# Editing a nanobody against a Chitinibacteraceae ferredoxin

The target is a ferredoxin from Chitinibacteraceae.

Target sequence: MPAVTFVSEKLTSPLTVHGEPGQRLIEVVRDQVSAGTLPMSWRCGQGTCGACVVRLLHEGQPRPVHLSGIERNVLIRIGLMAPSAARDQPDSPELPRLACHVTLDRELFVYF

Starting nanobody, numbered sequentially along the chain: EVQLVESGGGLVQAGGSLRLSCVASGITSKLLSMAWYRQPPGNERDWVATIVLSKTKYADSVKGRFTVSRDNAKNTLYLQMNSLEPEDTATYYCWDHLRRIWGQGTLVTVSS

Backbone model:
């Protein structure tokens, strides 16, 4: 079961929970926000509102990221990605992601 | 204002060792999630090593030769580089995942 560790200045200490392979990150976020353990904003859960911006660090070696057209367009709309940005992105530590467009498959550190 | 300053770079012969330091100033909390990256001349910035909480990870190209460590009492991140090879020649940068800031870089040149 992939471990998900949330790290933020809004947290007294990092929060680690376990998700299921294939689960979307936003589902984990929603559960922890409902439980009162995660002070993170989200609204639609459908990948269109841009309220769930995170940055990721995966276990293992860096892997190129392929953004969906929807994720890319939302990131452009909210000003976090250039209008000319490609959907194929390097695994950069600065790459913003939407939690609703992230699927769990490996240990993951989430920065918000 | 948080700043990261790397030091310890220089010219070293193949097979030699160097220890890089990255001192954080202006921080109000511990260095929880940090990384080293390097940019070889004329190339993109590549991941080298990460230290998150108590876990460490290394790029395959440096595993067994480089060691990342941290001294929170001194707000300092270290990279011990052993058995250096000419392909290790690069400007080395530290990165703070939480605060999303880079250091200025320190040049390491490994001669054959």
């Amino acid at each position: 079961m992939p471990a998900v560790t949330f790290v933020s200045e809004k947290l007294t200490s990092p929060l680690t929970v376990h998700g299921e392979p294939g689960q979307r990150l936003i589902e984990v976020v929603r559960d922890q926000v409902s439980a009162g353990t995660l002070p993170m904003s989200w609204r639609c859960g459908q990948g269109t509102c841009g309220a769930c911006v995170v940055r990721l660090l995966h276990e293992g070696q860096p892997r190129p990221v392929h953004l969906s057209g929807i994720e890319r367009n939302v990131l452009i709309r909210i000003g976090l990605m250039a209008p000319s940005a490609a959907r194929d992105q390097p695994d950069s530590p600065e790459l913003p992601r939407l939690a609703c467009h992230v699927t769990l498959d490996r240990e993951l550190f989430v920065y918000f | 204002e948080v700043q990261l300053v790397e030091s310890g770079g220089g010219l070293v012969q193949a097979g030699g060792s160097l220890r890089l330091s990255c001192v954080a100033s202006g921080i109000t909390s511990k260095l929880l999630s940090m990384a080293w990256y390097r940019q070889p001349p004329g190339n993109e910035r590549d991941w080298v090593a990460t230290i998150v909480l108590s876990k460490t990870k290394y790029a395959d190209s440096v595993k067994g030769r480089f060691t990342v460590s941290r001294d929170n009492a001194k707000n300092t991140l270290y990279l011990q580089m052993n058995s250096l090879e000419p392909e290790d020649t690069a400007t080395y940068y530290c990165w703070d995942h939480l605060r999303r800031i880079w250091g200025q870089g320190t040049l390491v040149t490994v001669s054959s």

All structures and binding outcomes here are computed predictions, not measurements.

## CDR2 and the target's strands

Q: In round 1, would V52R/L53Q make a stronger or weaker candidate?

A: Much weaker, the predictions suggest. In the parent sequence, V52 rests against target F109 and L53 against target P14. The variant cannot be placed reliably. Polar side chains may suit this hydrophobic patch poorly, though neither edit is isolated.

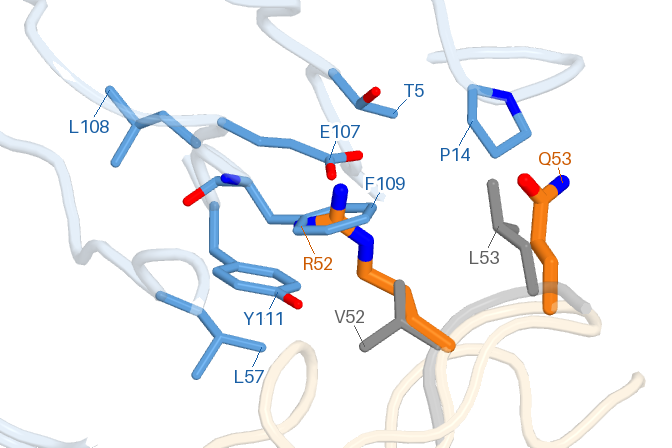
V52R/L53Q overlaid on the parent pose near target P14 and F109, with old side chains gray, new ones orange and target residues blue. Each close-up shows one of several predicted models, with close polar atoms joined by dashes; a bond that most other predictions lack is treated as absent in the text.

Q: How would K55F change engagement in round 2?

A: It sharply weakens predicted engagement. Binder K55 forms a salt bridge with target E107, which phenylalanine cannot do. No convincing pose remains, suggesting that the charge pair matters.

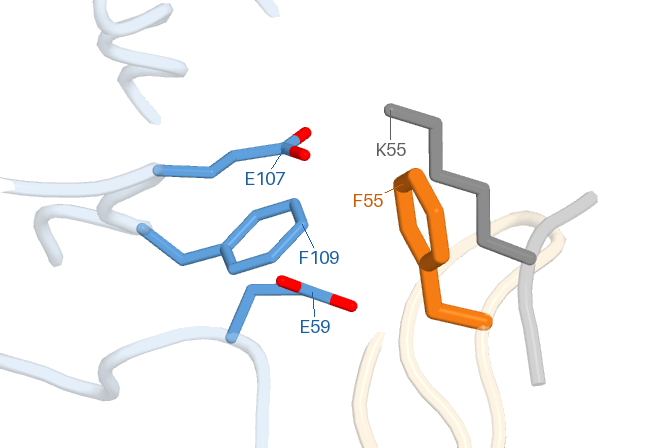
K55F beside target E59, E107 and F109.

Q: Round 3, true or false: V52I binds less tightly than the parent sequence?

A: True, far less tightly as modelled, with no dependable pose. Isoleucine adds just one carbon, so the space where V52 meets target F109 may be tight.

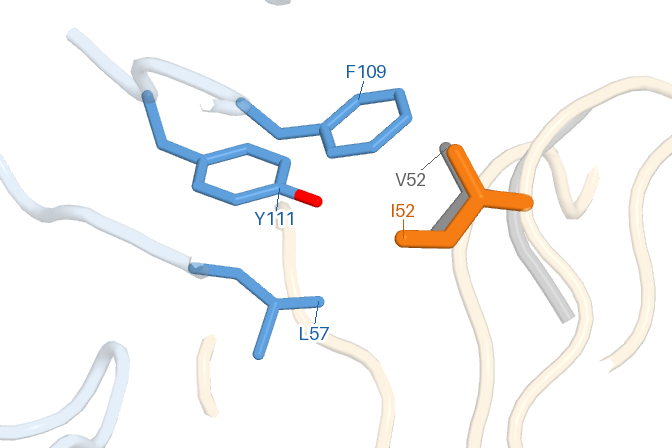
V52I beside target L57, F109 and Y111.

Q: Would I regret ordering T50I in round 4?

A: Probably; predicted binding worsens. Binder T50 only grazes target L57, whereas isoleucine packs against it. However, binder Y37, W95 and W102 all leave target P93, while binder H97 gains that contact. The extra bulk may shift the interface.

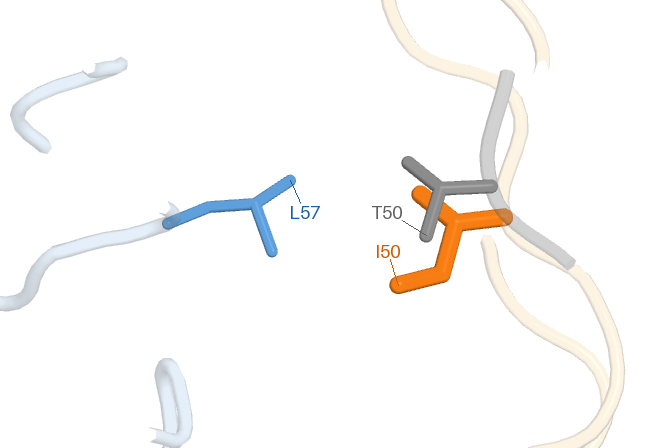
T50I beside target L57.

## CDR1 and the neighbouring loops

Q: Could L32F weaken the interaction in round 5?

A: Yes, it is predicted to. The ring keeps leucine's contact with target P14 and adds V7, and binder H97 reaches target P93. But binder Y37, W47 and Y58 lose contacts with target P93, P62 and Q61, respectively, apparently outweighing the gains.

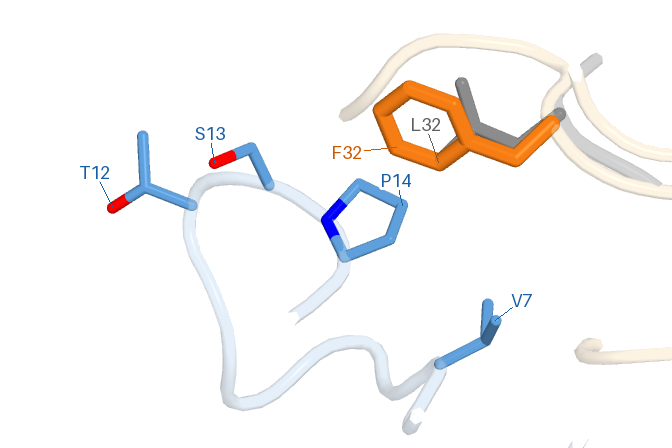
L32F beside target V7 and P14.

Q: What is the binding consequence of L98N in round 6?

A: Reduced predicted binding, with an uncertain pose. L98, in CDR3, lies along target V7, S8 and E9. Shorter-reaching, polar asparagine probably covers that stretch less well.

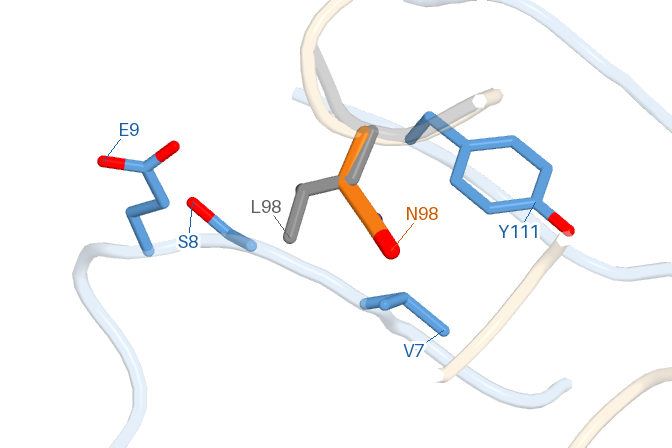
L98N overlaid on the parent pose near target V7, S8 and E9.

Q: In round 7, would S33L/K57F make a stronger or weaker candidate?

A: Far weaker, by prediction, and without a credible pose. Binder S33 hydrogen-bonds to target Y111, and binder K57 to the backbone of target H58. Neither new side chain can make those bonds, but either edit could be responsible.

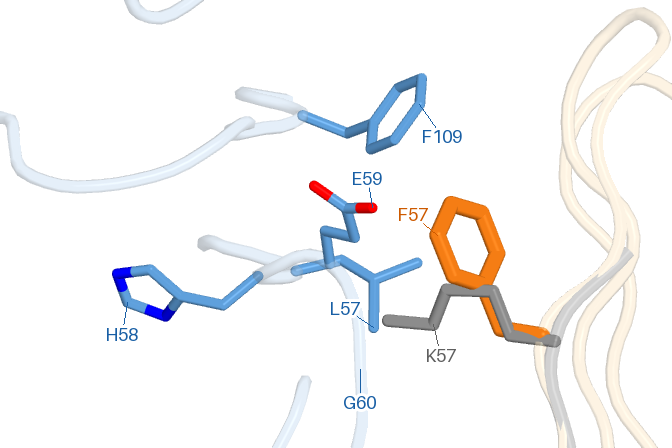
K57F beside target L57, H58, E59 and G60.

Q: How would L32F/T50A change engagement in round 8?

A: Modelled engagement drops steeply, leaving no reliable pose. L32F, next to target P14, is already unfavorable alone. Trimming binder T50 may compound that, although its faint contact with target L57 explains little.

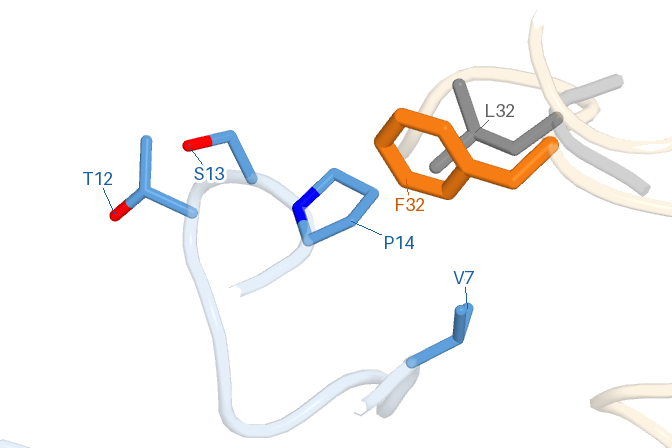
L32F beside target V7 and P14.

Q: Round 9, true or false: L32I/R99P binds less tightly?

A: True; predicted binding is much poorer and the pose unresolved. Proline removes R99's salt bridge to target E9 and constrains CDR3, while isoleucine reshapes the side chain facing target P14. Their effects cannot be separated.

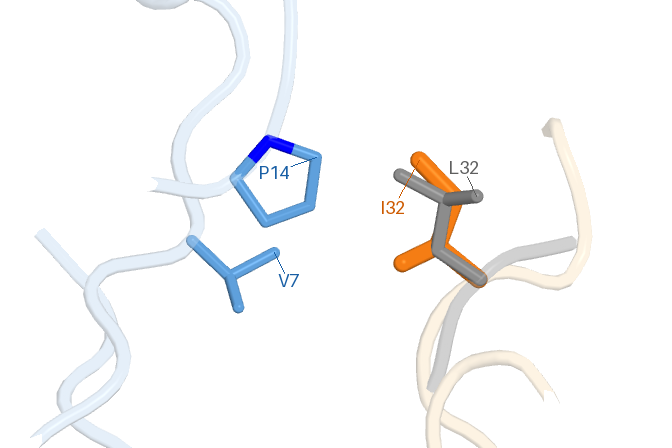
L32I overlaid on the parent pose near target V7 and P14.

## CDR3 and the target's charged residues

Q: Would I regret ordering K30D/W95R in round 10?

A: No, predicted binding improves, and this becomes the parent sequence. Binder W95 lies against target P93 and E94; arginine instead forms a salt bridge with E94. Binder Y37 moves from target P93 to hydrogen-bond with E94, and binder L32 gains target V7, though some other contacts lapse. Binder position 30 makes no lasting contact either way, but K30D may still contribute.

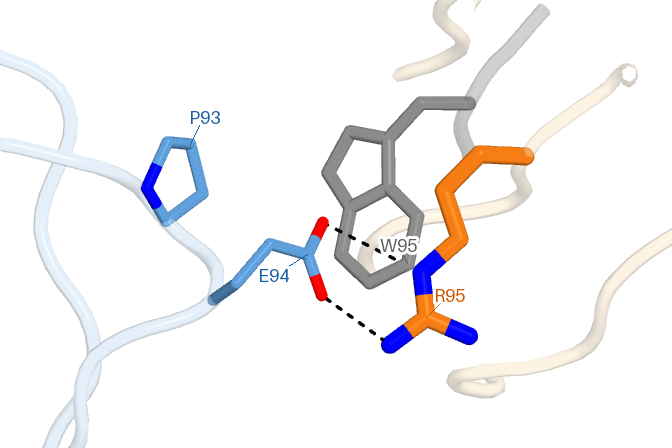
W95R beside target P93 and E94.

Q: Could S33T/R100K weaken the interaction in round 11?

A: Yes, severely in the prediction, which finds no trustworthy pose. Threonine's extra methyl may crowd S33's hydrogen bond to target Y111. Binder R100 packs against target R55 despite their like charges, and lysine keeps that charge without arginine's flat end group. Either change could be the cause.

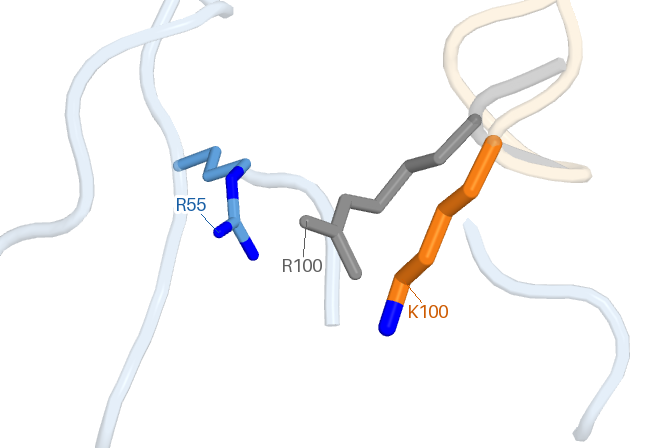
R100K overlaid on the parent pose near target R55.

## The contact surfaces of CDR2 and CDR3

Q: What is the binding consequence of L53T in round 12?

A: Reduced binding is expected. Binder L53 now spans target P14 and F109, but threonine reaches only P14. Binder V52 also loses target L57, while binder D60 gains target Q61. A larger hydrophobic side chain seems preferable here.

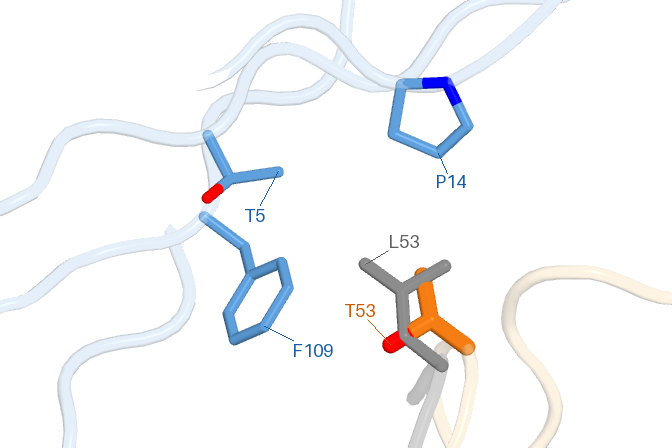
L53T beside target P14 and F109.

Q: In round 13, would K57G make a stronger or weaker candidate?

A: Much weaker, as computed. Binder K57 lies against target L57 and hydrogen-bonds to the backbone of target H58 and G60. Glycine holds no steady contact, and binder contacts with target V7, E9 and Y111 also disappear. A substantial side chain here may steady the whole pose.

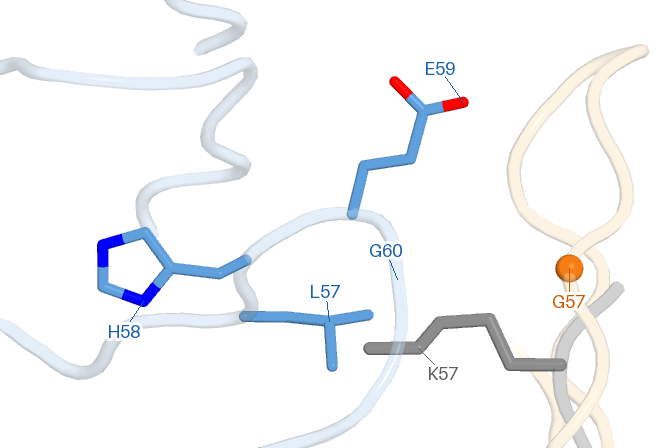
K57G beside target L57, H58, E59 and G60.

Q: How would R95L/L98M change engagement in round 14?

A: It strengthens predicted engagement, and both edits enter the parent sequence. L95 only brushes target E94, giving up the salt bridge, and binder Y37 loses E94 too. Flexible M98 keeps target V7 and S8 and trades Y111 for E9. Binder K55 adds packing against target E107, and binder Y58 regains a backbone hydrogen bond to target Q61. Neither edit can take sole credit, but the E94 salt bridge appears dispensable.

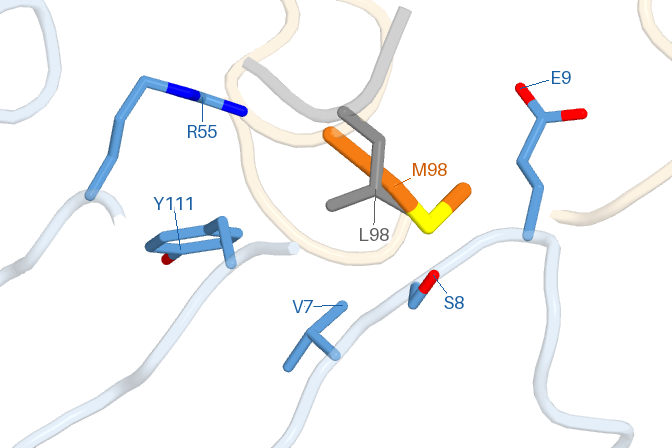
L98M beside target V7, S8, E9 and Y111.

Q: Round 15, true or false: K55F/M98L binds less tightly?

A: True, by a wide predicted margin. F55 touches target E59 but forfeits the salt bridge to target E107, and L98 loses target E9. Since K55F is very unfavorable alone, it is the likelier cause.

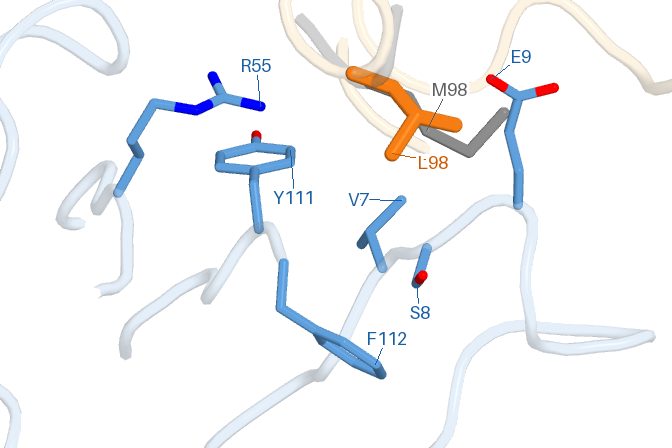
M98L beside target V7, S8 and E9.

## CDR2 and the target's E59–P62 loop

Q: Would I regret ordering Y58R/A59L in round 16?

A: Not really; predicted binding is about the same, and the parent sequence stays. Binder position 58 bonds to target Q61 through its backbone, which arginine preserves, and binder position 59 scarcely meets Q61 either way. Binder D60 gains contacts with Q61 while binder K57 leaves target L57, with no clear net benefit.

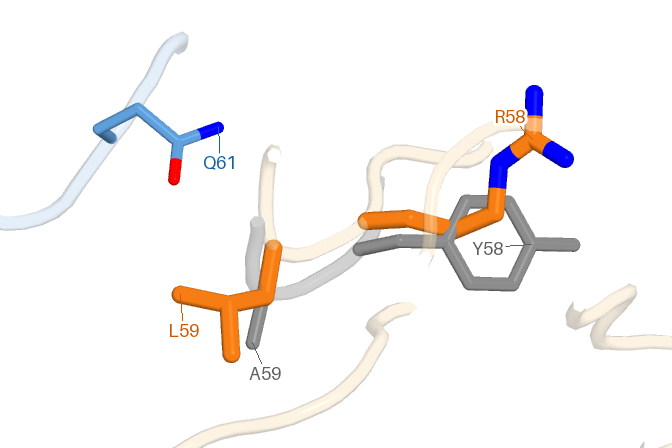
Y58R/A59L beside target Q61.

Q: Could K57Y weaken the interaction in round 17?

A: Unlikely; it is predicted to strengthen it, and the edit is kept. Tyrosine gives up lysine's contact with target L57 and its hydrogen bonds to the target backbone, lying instead against target E59 and G60. Binder W47, M98 and R100 gain target Q61, Y111 and E94, respectively, though a few contacts elsewhere fade. Covering this loop may matter more than hydrogen-bonding to it.

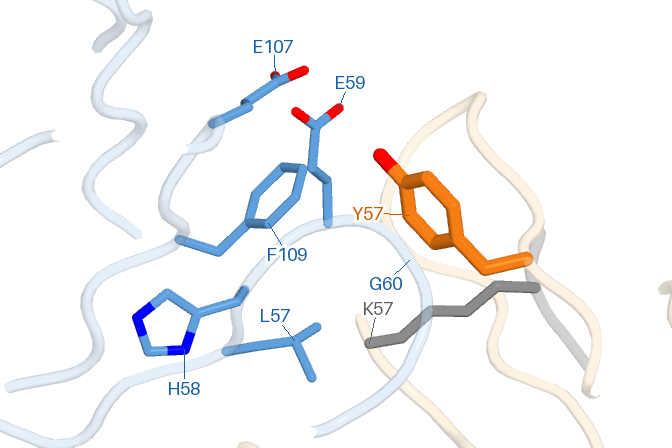
K57Y beside target H58, E59 and G60.

## What this target wants

The best design carries K30D/K57Y/W95L/L98M, has a confidently modelled interface, and is predicted to bind far better than the start.

Final sequence: EVQLVESGGGLVQAGGSLRLSCVASGITSDLLSMAWYRQPPGNERDWVATIVLSKTYYADSVKGRFTVSRDNAKNTLYLQMNSLEPEDTATYYCLDHMRRIWGQGTLVTVSS

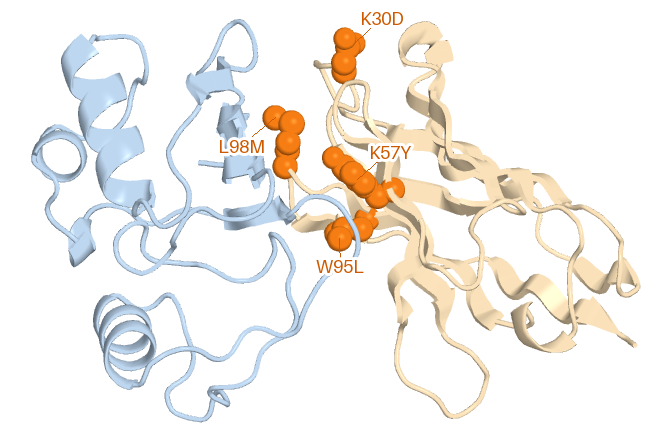
The final complex, with the target pale blue, the binder pale orange and the changed side chains as orange spheres.

The predictions favor a closely fitted CDR2: compact V52 against target F109, hydrophobic L53 against target P14, positive K55 opposite target E107, and aromatic Y57 over target E59 and G60. Binder position 98 appears to need a hydrophobic side chain along target V7 and S8.

The favored designs also keep small, polar S33 bonded to target Y111 and R99 paired with target E9, although neither is edited alone. Binder H97 and R100 cover target L57, R55 and P93, while framework residues W47 and W102 meet the target's Q61–P62 and E94 loops.

The predictions argue against extra bulk at binder positions 32, 50 and 52, small polar replacements at 53 and 98, glycine at 57, and loss of the charge at 55. A new local contact is not enough when it costs contacts across the rest of the interface.